A tryptophan sits near the start of a loop in 2-amino-4-hydroxy-6-hydroxymethyldihydropteridine pyrophosphokinase from Bacteroidales, followed closely by a phenylalanine, a glutamate and a pair of histidines. This loop, with the helices and strands around it, formed the site for a series of antibody Fv variants. All structures and binding effects described here were computed, and none was measured.

Target sequence: MVYYINIGSNLGNRLMNLTRAVSAIEKKFGWFELSHHIESEPWGFDSKNRFLNVGMAFISEMQPMEVLAALQEIEASINTEKHRNPDGSYKDRVLDIDIMDVEGIIMDTPELTIPHPHLNDRPFFLEPYNELKNLINNNSL

Starting Fv: VH: QVQLVQSGAEVKKPGSSVKVSCKASGGSFSDYLMHWVRQAPGQGLEWIGRIRPKYGSTNYNQKFKGRATITADKSTSTAYMELSSLRSEDTAVYYCARDLTILNLGLGYWGQGTLVTVSS VL: QIQLTQSPSSLSASVGDRVTITCSASSSVRHMYWYQQKPGKAPKAWIYYTDTLASGVPSRFSGSGSGTDYTLTISSLQPEDFATYYCQQNTGKIYTFGGGTKVEIK

Co-folded model of the target and the binder:
């Protein structure tokens, strides 16, 4: 199955954070393709930091919930609890990894919705996703 | 230091093929996109295509689809570009270039170029 | 495929002059990349990600732009800046180059 994910970062060295995530995902799943990355405004945070987002595609025969767990482990390994304020409120995220779509899969559970419910209304999801779809069509010859 | 060293100049007849090599050293080879770019005498740069050596996945400029073949040998850290059905307008310097990072942030490293002359 | 049009194709300027080179895309691109090429040499990465100078590039160089319109600016032209400058884009992982701008010192 082809997985389409989005990787975002808005804190620290954003390009380095994306690079670390791509490398960790490649170690786990192998083959990949990347979209061009884009910069976007924060979503749902009390933050002024802009996001840098990249789309990534890879192939896995693992079930979507198992892939989600693996991606969450990678996300956690890059994020730290040190990003909480002393009062317990959250700071900007170092890294977010979201599943945008999985080829041939439709899911709607509390834990995972495929395709992502905001795939079509977030330009920083849709544009990388469309780029990956086009790129993979060109490679499938 | 990443270095890209290309094979020597070639003189070819129309209708033949040429295969140019690009040997990488001083850094990782298999994980980074390797590109081929050409420059005809007195002209600008023209992208031919690219490969990710680890997986062998390629993309080509549509202009060269069917004539250009890009391959890589991970064991020797060498990329190849073969151009078939050569014409006089294929006379150019052919460059290999590697992306700066895995995120494709521009063509950071360039080979010295290989002059291919196609003479009738 | 996205076409890049550079302007001017060539220019002559004096040492100390401010030089601006433009690159116009046939449709919107995410970022612009710039390369410097001296005669008989391979191109060198000069500006990547629209405005980030490559290692060793003097601070008199700058890049800017968005959408379809991008610029490379030299704030005070120096003799070593004689070269041809190319823009390049990679939206959709299909790479295209501009036609180049040759900068000559008067």
């Amino acid at each position: 199955m082809v997985y389409y994910i989005n990787i975002g970062s808005n804190l620290g060295n954003r390009l380095m954070n994306l690079t670390r995530a791509v490398s960790a995902i490649e170690k786990k799943f192998g083959w990949f393709e990347l979209s061009h990355h884009i910069e976007s405004e924060p979503w749902g945070f009390d933050s002024k930091n802009r996001f840098l987002n990249v789309g990534m595609a890879f192939i896995s025969e693992m079930q979507p919930m198992e892939v989600l767990a693996a991606l969450q482990e990678i996300e956690a390994s890059i994020n730290t609890e040190k990003h909480r304020n002393p009062d317990g409120s959250y700071k900007d995220r170092v890294l977010d990894i979201d599943i945008m779509d999985v080829e041939g899969i439709i899911m709607d559970t509390p834990e995972l919705t495929i395709p992502h419910p905001h795939l079509n209304d977030r330009p920083f999801f849709l544009e990388p996703y469309n780029e990956l779809k086009n790129l993979i069509n060109n490679n499938s010859l | 230091q990443v270095q890209l060293v290309q094979s020597g100049a070639e003189v070819k007849k129309p209708g033949s093929s040429v295969k140019v090599s690009c040997k990488a050293s001083g850094g990782s080879f298999s994980d980074y996109l390797m590109h081929w770019v050409r420059q005809a005498p007195g002209q600008g740069l023209e992208w031919i295509g690219r490969i990710r050596p680890k997986y062998g996945s390629t993309n080509y400029n549509q202009k060269f689809k069917g004539r250009a073949t890009i391959t890589a040998d991970k064991s020797t850290s060498t990329a190849y570009m073969e151009l078939s059905s050569l014409r006089s307008e294929d006379t150019a310097v052919y460059y290999c270039a590697r992306d700066l990072t895995i995120l494709n942030l521009g063509l950071g490293y360039w080979g010295q170029g290989t002059l291919v002359t196609v003479s009738s | 495929q996205i076409q890049l049009t550079q302007s001017p194709s060539s220019l002559s300027a004096s040492v100390g002059d401010r030089v601006t080179i433009t690159c116009s895309a046939s449709s919107s691109v995410r970022h612009m990349y710039w390369y410097q090429q001296k005669p008989g040499k391979a191109p060198k990465a000069w500006i990547y990600y629209t405005d980030t100078l490559a290692s060793g590039v003097p601070s008199r160089f700058s890049g800017s732009g968005s959408g379809t319109d991008y610029t490379l600016t030299i704030s005070s032209l120096q003799p070593e800046d004689f070269a041809t400058y190319y823009c390049q884009q990679n939206t959709g992982k299909i790479y295209t180059f501009g036609g180049g701008t040759k900068v000559e010192i008067k």

Binder residues carry the prefix H: (heavy chain) or L: (light chain), and target residues carry none. Numbering is sequential along each chain and follows no antibody scheme. In the starting model, CDR-H2 faced E26 and the loop from G30 to E33, CDR-H3 lay against L15 and F32, and the light chain covered S35 to I38 and the helical residues E127, E131 and L135. Each design was made from, and compared with, the best design so far.

## Design 1: L:R30F

The CDR-L1 mutation L:R30F was predicted to improve binding greatly and was carried forward. The arginine had rested against H36 and I38 and formed a salt bridge with E127. Phenylalanine kept the packing and extended it to E127 and E131, while L:H31 gained a hydrogen bond to the H37 backbone. Despite its glutamates, this patch apparently rewarded a broad ring more than a complementary charge.

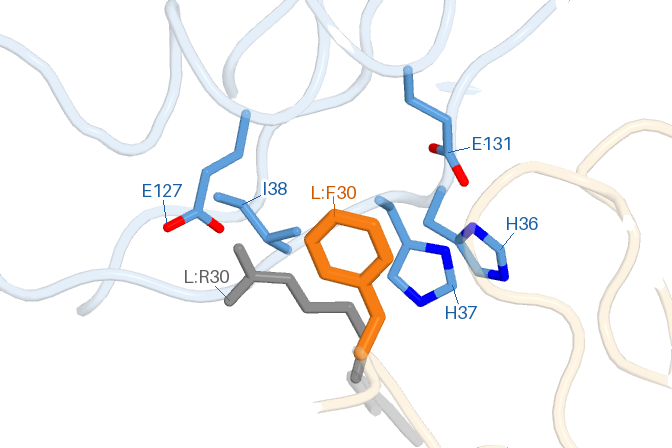
L:R30F, with the old side chain in gray, the new in orange, and target residues H36, H37, I38, E127 and E131 in blue. Each close-up shows one of several predicted models, with close polar atoms joined by dashes; the discussion ignores those that don't recur across predictions.

## Design 2: L:K93G

With L:K93G in CDR-L3, computed binding went up, and the mutation was retained. Lysine had lain along S35 and L135 and hydrogen-bonded to the L34 backbone, whereas glycine only grazed E131 and L135. Elsewhere, H:T58 and H:N59 gained contacts with N138 to S140, although H:K65 and L:N90 lost hydrogen bonds. Removing the long side chain may have let the Fv settle more favorably.

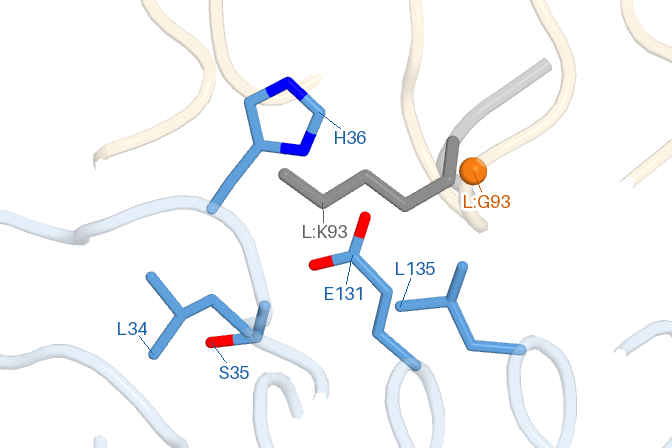
L:K93G beside target residues L34, S35, H36, E131 and L135.

## Design 3: H:Y55D

The design carrying H:Y55D in CDR-H2 was expected to be a weaker binder and was set aside. Tyrosine had covered E26, G30, W31 and F32, with hydrogen bonds to E26 and the G30 backbone. Aspartate reached only W31. The cost probably came from losing the ring and its hydroxyl, perhaps compounded by a negative charge near E26.

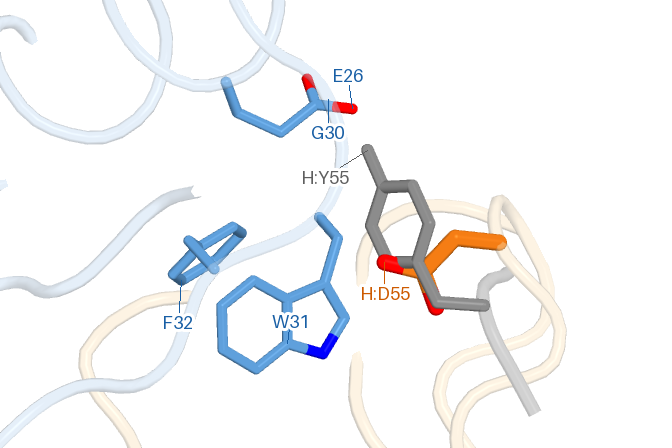
H:Y55D with target residues E26, G30, W31 and F32.

## Design 4: H:R52V

H:R52V, also in CDR-H2, was predicted to impair binding severely and was not kept. Arginine had leaned on F32, but valine made no lasting target contact. H:Y55 also lost its hydrogen bond to G30, and H:N59 loosened its hold on N138 and N139. A short, branched side chain seemed unable to reach the target loop or support its neighbors.

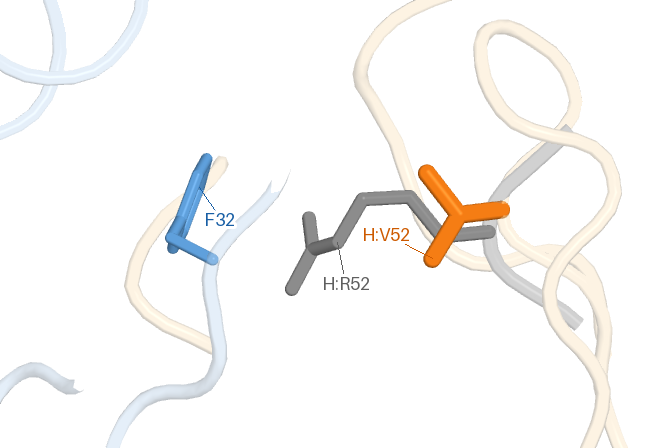
H:R52V and target residue F32.

## Design 5: H:N59D

Computed binding went down with H:N59D in CDR-H2, so the asparagine stayed. It had contacted N138 and N139, hydrogen-bonding to the backbone of the latter. Aspartate instead met L135 and bonded to N138, while L:F30 and L:G92 lost their contacts with E131. Unlike an amide, a carboxylate cannot donate a hydrogen bond, which may have prompted this rearrangement.

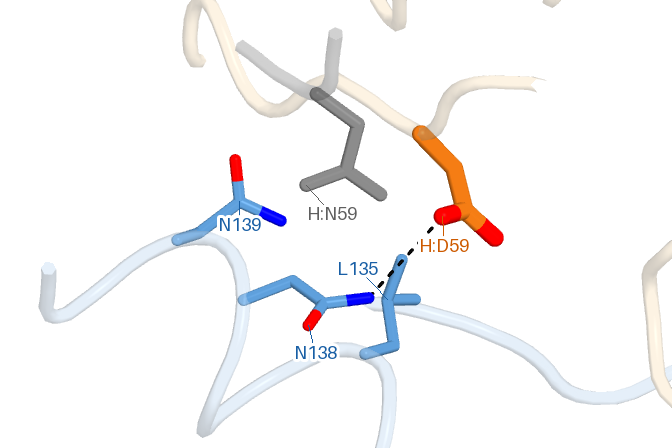
H:N59D near target residues L135, N138 and N139.

## Design 6: L:I94L

L:I94L in CDR-L3 left computed binding about the same and was not adopted. Both isomers merely brushed N138, suggesting that their branching mattered little at this edge of the interface. H:N59 lost its packing against N138 without evident cost.

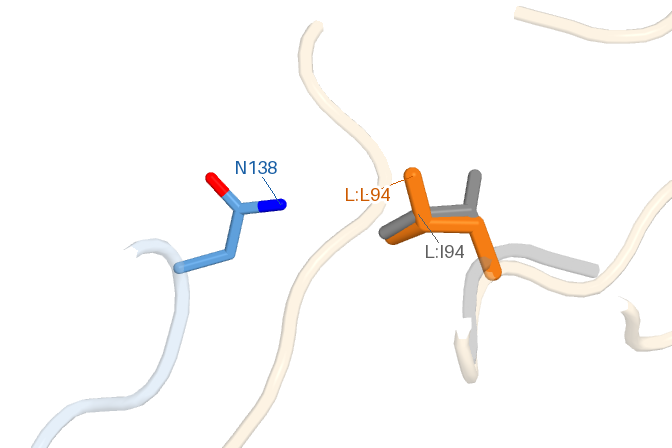
L:I94L next to target residue N138.

## Design 7: H:K54Y

The CDR-H2 mutation H:K54Y was predicted to impair binding and was discarded. Lysine had formed a salt bridge with the helical residue E26, whereas tyrosine found no stable partner. With no other contacts changed, the lost charge pair was the likeliest cause.

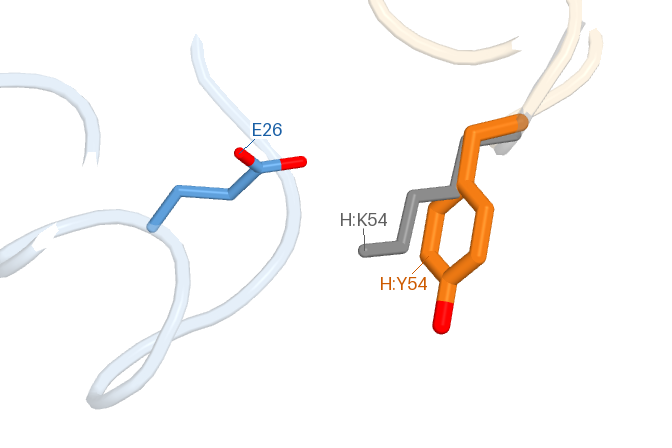
H:K54Y and target residue E26.

## Design 8: L:N90H

With L:N90H in CDR-L3, the Fv was expected to bind about as well as before, and asparagine was retained. Both side chains lay against H36 and hydrogen-bonded to it. Histidine added a bond from its backbone to H36, but H:N59 lost its bond to the N139 backbone, so the changes may have offset each other.

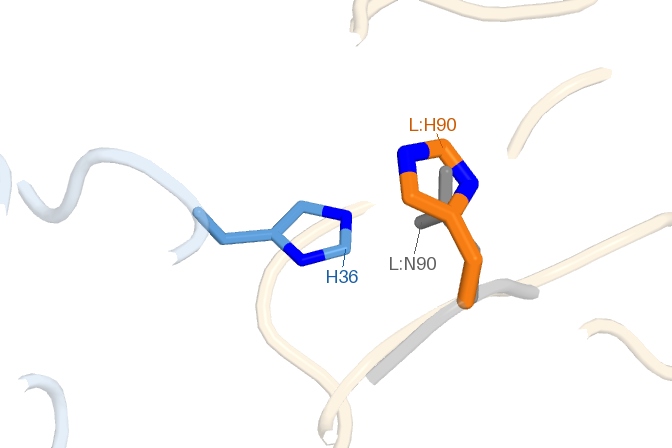
L:N90H beside target residue H36.

## Design 9: H:L103Y

Computed binding went down sharply with H:L103Y in CDR-H3, and the mutation was dropped. Leucine had sat loosely among L15, L18, T19, V22 and L34. Tyrosine pressed against L15, L34, H37 and V54 and hydrogen-bonded to T19. These richer contacts did not explain the result. Possibly the larger, more polar side chain strained the fit in this mostly hydrophobic patch, as losses at H:N59 and L:F30 hinted.

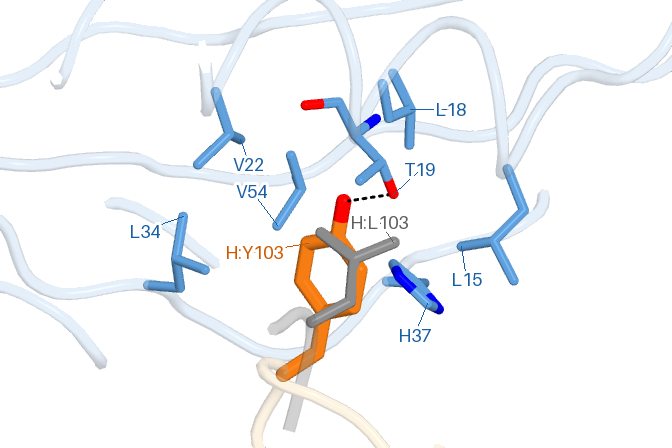
H:L103Y among target residues L15, L18, T19, V22, L34, H37 and V54.

## Design 10: H:G56Q and L:Y49T

Combining H:G56Q in CDR-H2 with L:Y49T in CDR-L2 was predicted to leave binding essentially unchanged, and neither was kept. Glycine had only skimmed S140, and glutamine made no persistent contact. Threonine preserved the tyrosine's contact with H37 but not with L15. Both positions appeared tolerant, although opposing effects could not be excluded.

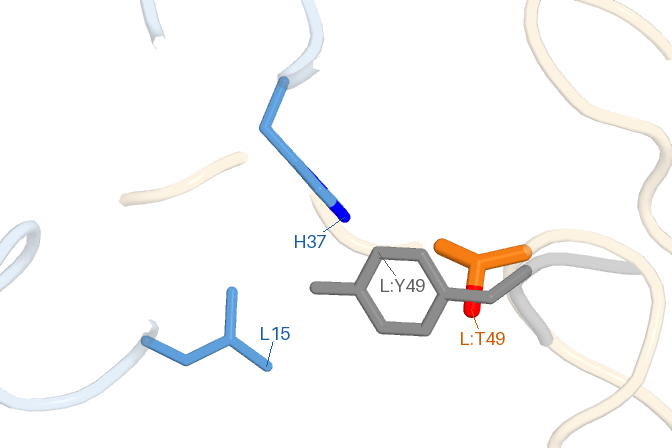
L:Y49T with target residues L15 and H37.

## Design 11: L:Y49N

L:Y49N made no appreciable difference to computed binding, and the tyrosine remained. Asparagine gave up L15 and scarcely reached H37. Meanwhile H:L103 closed onto L15 and L18, and H:L105 onto H36, so CDR-H3 may have compensated for the missing ring.

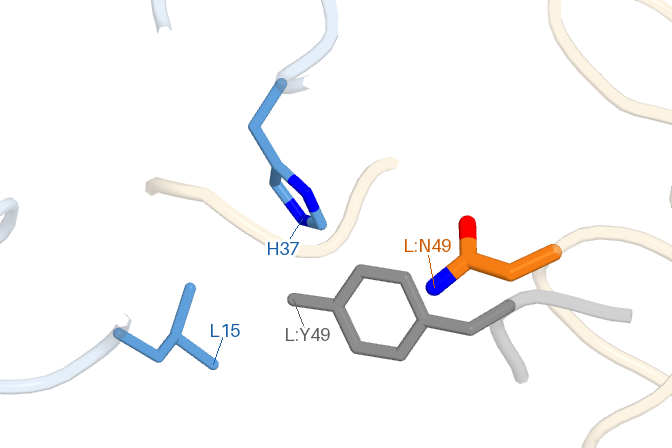
L:Y49N with target residues L15 and H37.

## Design 12: L:N90Y

The L:N90Y design was expected to be neither a stronger nor a weaker binder and was not taken further. Tyrosine stayed against H36 but hydrogen-bonded to the L34 backbone instead. H:L103 gained packing with L15, L18 and V22, while H:T58 and H:N59 lost contacts with N138 to S140. The position seemed to have room for a large ring without profiting from it.

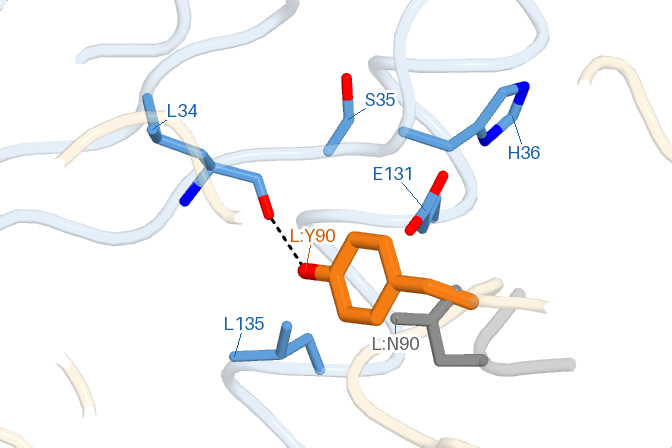
L:N90Y near target residues L34, S35, H36, E131 and L135.

## Design 13: H:N104G and L:H31F

Together, H:N104G in CDR-H3 and L:H31F in CDR-L1 were predicted to improve binding greatly, and this became the best design so far. L:H31 had made only glancing contact with H37, whereas phenylalanine lay against H37 and the strand residues I38, E39 and L52. The heavy-chain mutation exchanged a faint contact with L34 for an equally faint one with H37.

The pose also shifted. H:R52 gained a salt bridge and H:S57 a hydrogen bond with E33, while H:T58 and H:N59 gave up contacts with N138 to S140. The hydrophobic ring plausibly suited the strand surface, and glycine may have eased the shift, but their contributions could not be separated.

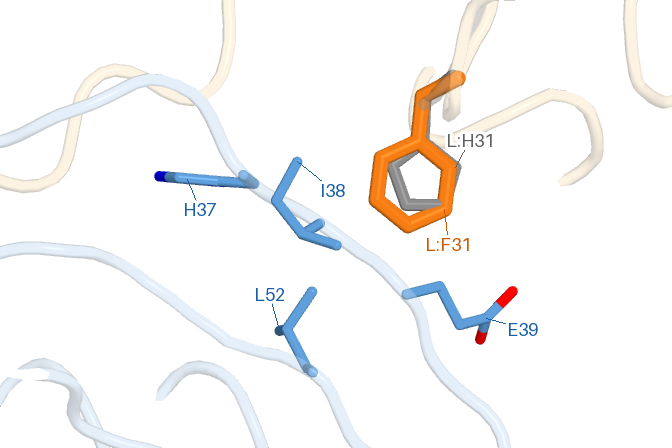
L:H31F with target residues H37, I38, E39 and L52, the old binder superimposed on the new pose.

## Design 14: H:R50K and L:F31S

With H:R50K in CDR-H2 and L:F31S in CDR-L1, the Fv was expected to be a much weaker binder, and both mutations were rejected. Lysine lost the arginine's salt bridge with E33 and only brushed L135, and H:R52 and H:S57 also let go of E33. Serine kept none of the ring's contacts with H37, I38, E39 and L52. The polar network and the aromatic packing disappeared together, so either mutation, or both, could have been responsible.

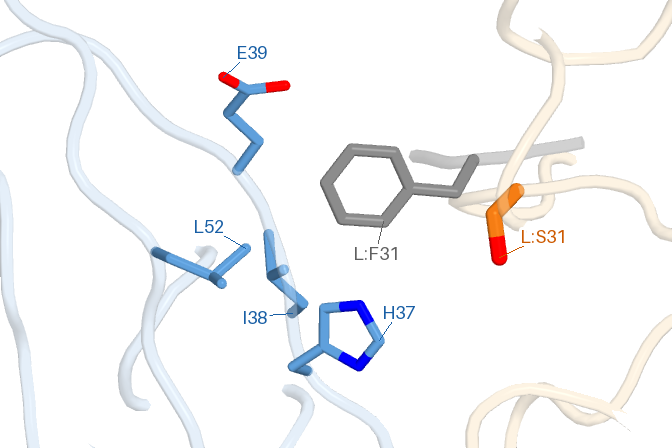
L:F31S with target residues H37, I38, E39 and L52.

## Design 15: L:N90S

L:N90S was predicted to impair binding and was not retained. In the shifted pose, asparagine and serine alike had only marginal contact with H36. H:L103 traded V22 for H37, and H:L105 gained L15, but these changes offered no clear explanation. Since histidine and tyrosine had been tolerated in the earlier pose, serine may have been too small to support the surrounding loops.

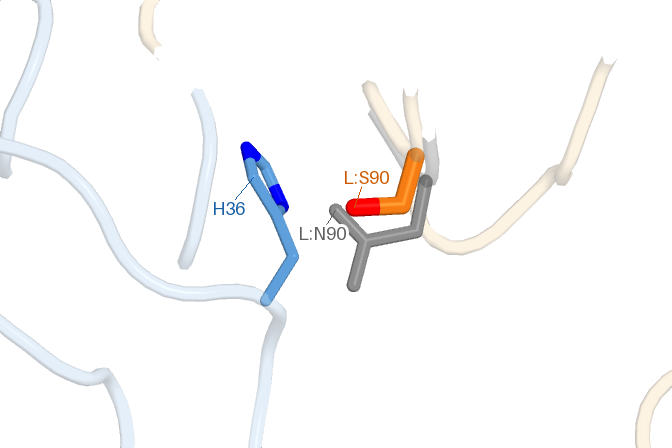
L:N90S beside target residue H36.

## Design 16: L:F30Y

Computed binding held roughly level with L:F30Y, and phenylalanine was kept. Tyrosine preserved the packing against I38 and E127, reached E39 and hydrogen-bonded to E127. The ring presumably supplied most of the benefit, with the new bond perhaps only repaying the cost of removing water from the hydroxyl.

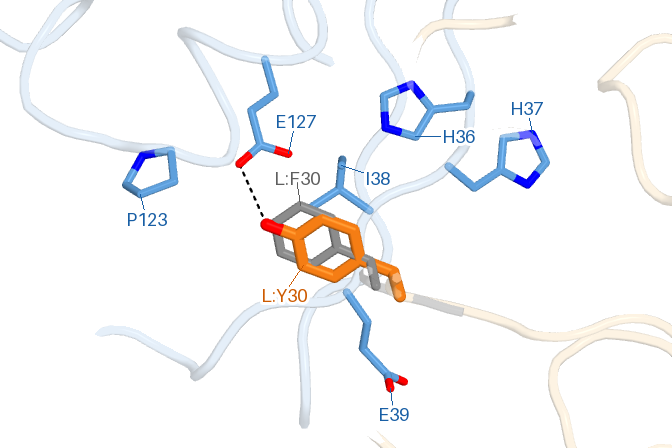
L:F30Y among target residues H36, H37, I38, E39, P123 and E127.

## The resulting interface

Design 13 was the best overall and was expected to be a far stronger binder than the starting Fv. It carried L:R30F, L:H31F, L:K93G and H:N104G, and its interface was predicted with confidence.

Final Fv: VH: QVQLVQSGAEVKKPGSSVKVSCKASGGSFSDYLMHWVRQAPGQGLEWIGRIRPKYGSTNYNQKFKGRATITADKSTSTAYMELSSLRSEDTAVYYCARDLTILGLGLGYWGQGTLVTVSS VL: QIQLTQSPSSLSASVGDRVTITCSASSSVFFMYWYQQKPGKAPKAWIYYTDTLASGVPSRFSGSGSGTDYTLTISSLQPEDFATYYCQQNTGGIYTFGGGTKVEIK

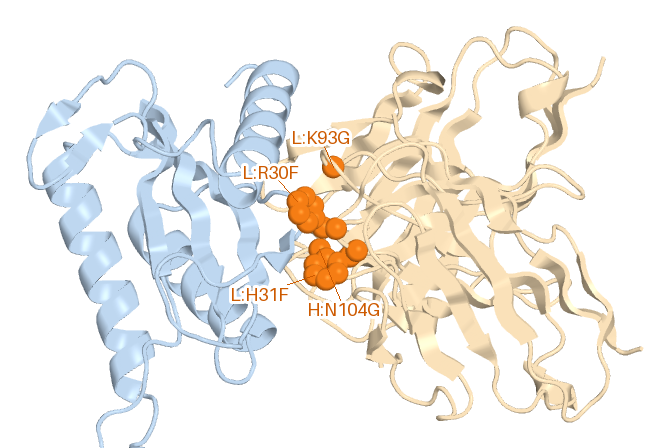
The whole final complex, with the target in pale blue, the binder in pale orange and the side chains that differ from the start as orange spheres.

On the light chain, the predictions favored aromatic side chains in CDR-L1: phenylalanine or tyrosine at L:30, against I38 and E127, and phenylalanine at L:31, over H37, I38, E39 and L52, although the latter was only changed alongside other mutations. Glycine was preferred to lysine at L:93, and glycine at H:104 accompanied the favored pose.

On the heavy chain, they favored long, basic side chains facing the target's glutamates, with H:K54 at E26 and H:R50 and H:R52 at E33. H:R52 also lay against F32, beside the ring of H:Y55, which covered G30 to F32. Leucine suited H:103, against the helical surface of L15, L18, T19 and V22.

The predictions argued against aspartate at H:55 or H:59, valine at H:52, tyrosine at H:54 or H:103, and serine at L:90, while the mutations tried at L:49, L:94 and H:56 made little difference. Extra contacts alone did not ensure better computed binding. The favored binder combined aromatic packing over the strands, charge pairing at E26 and E33, and a moderately sized aliphatic side chain against the helix.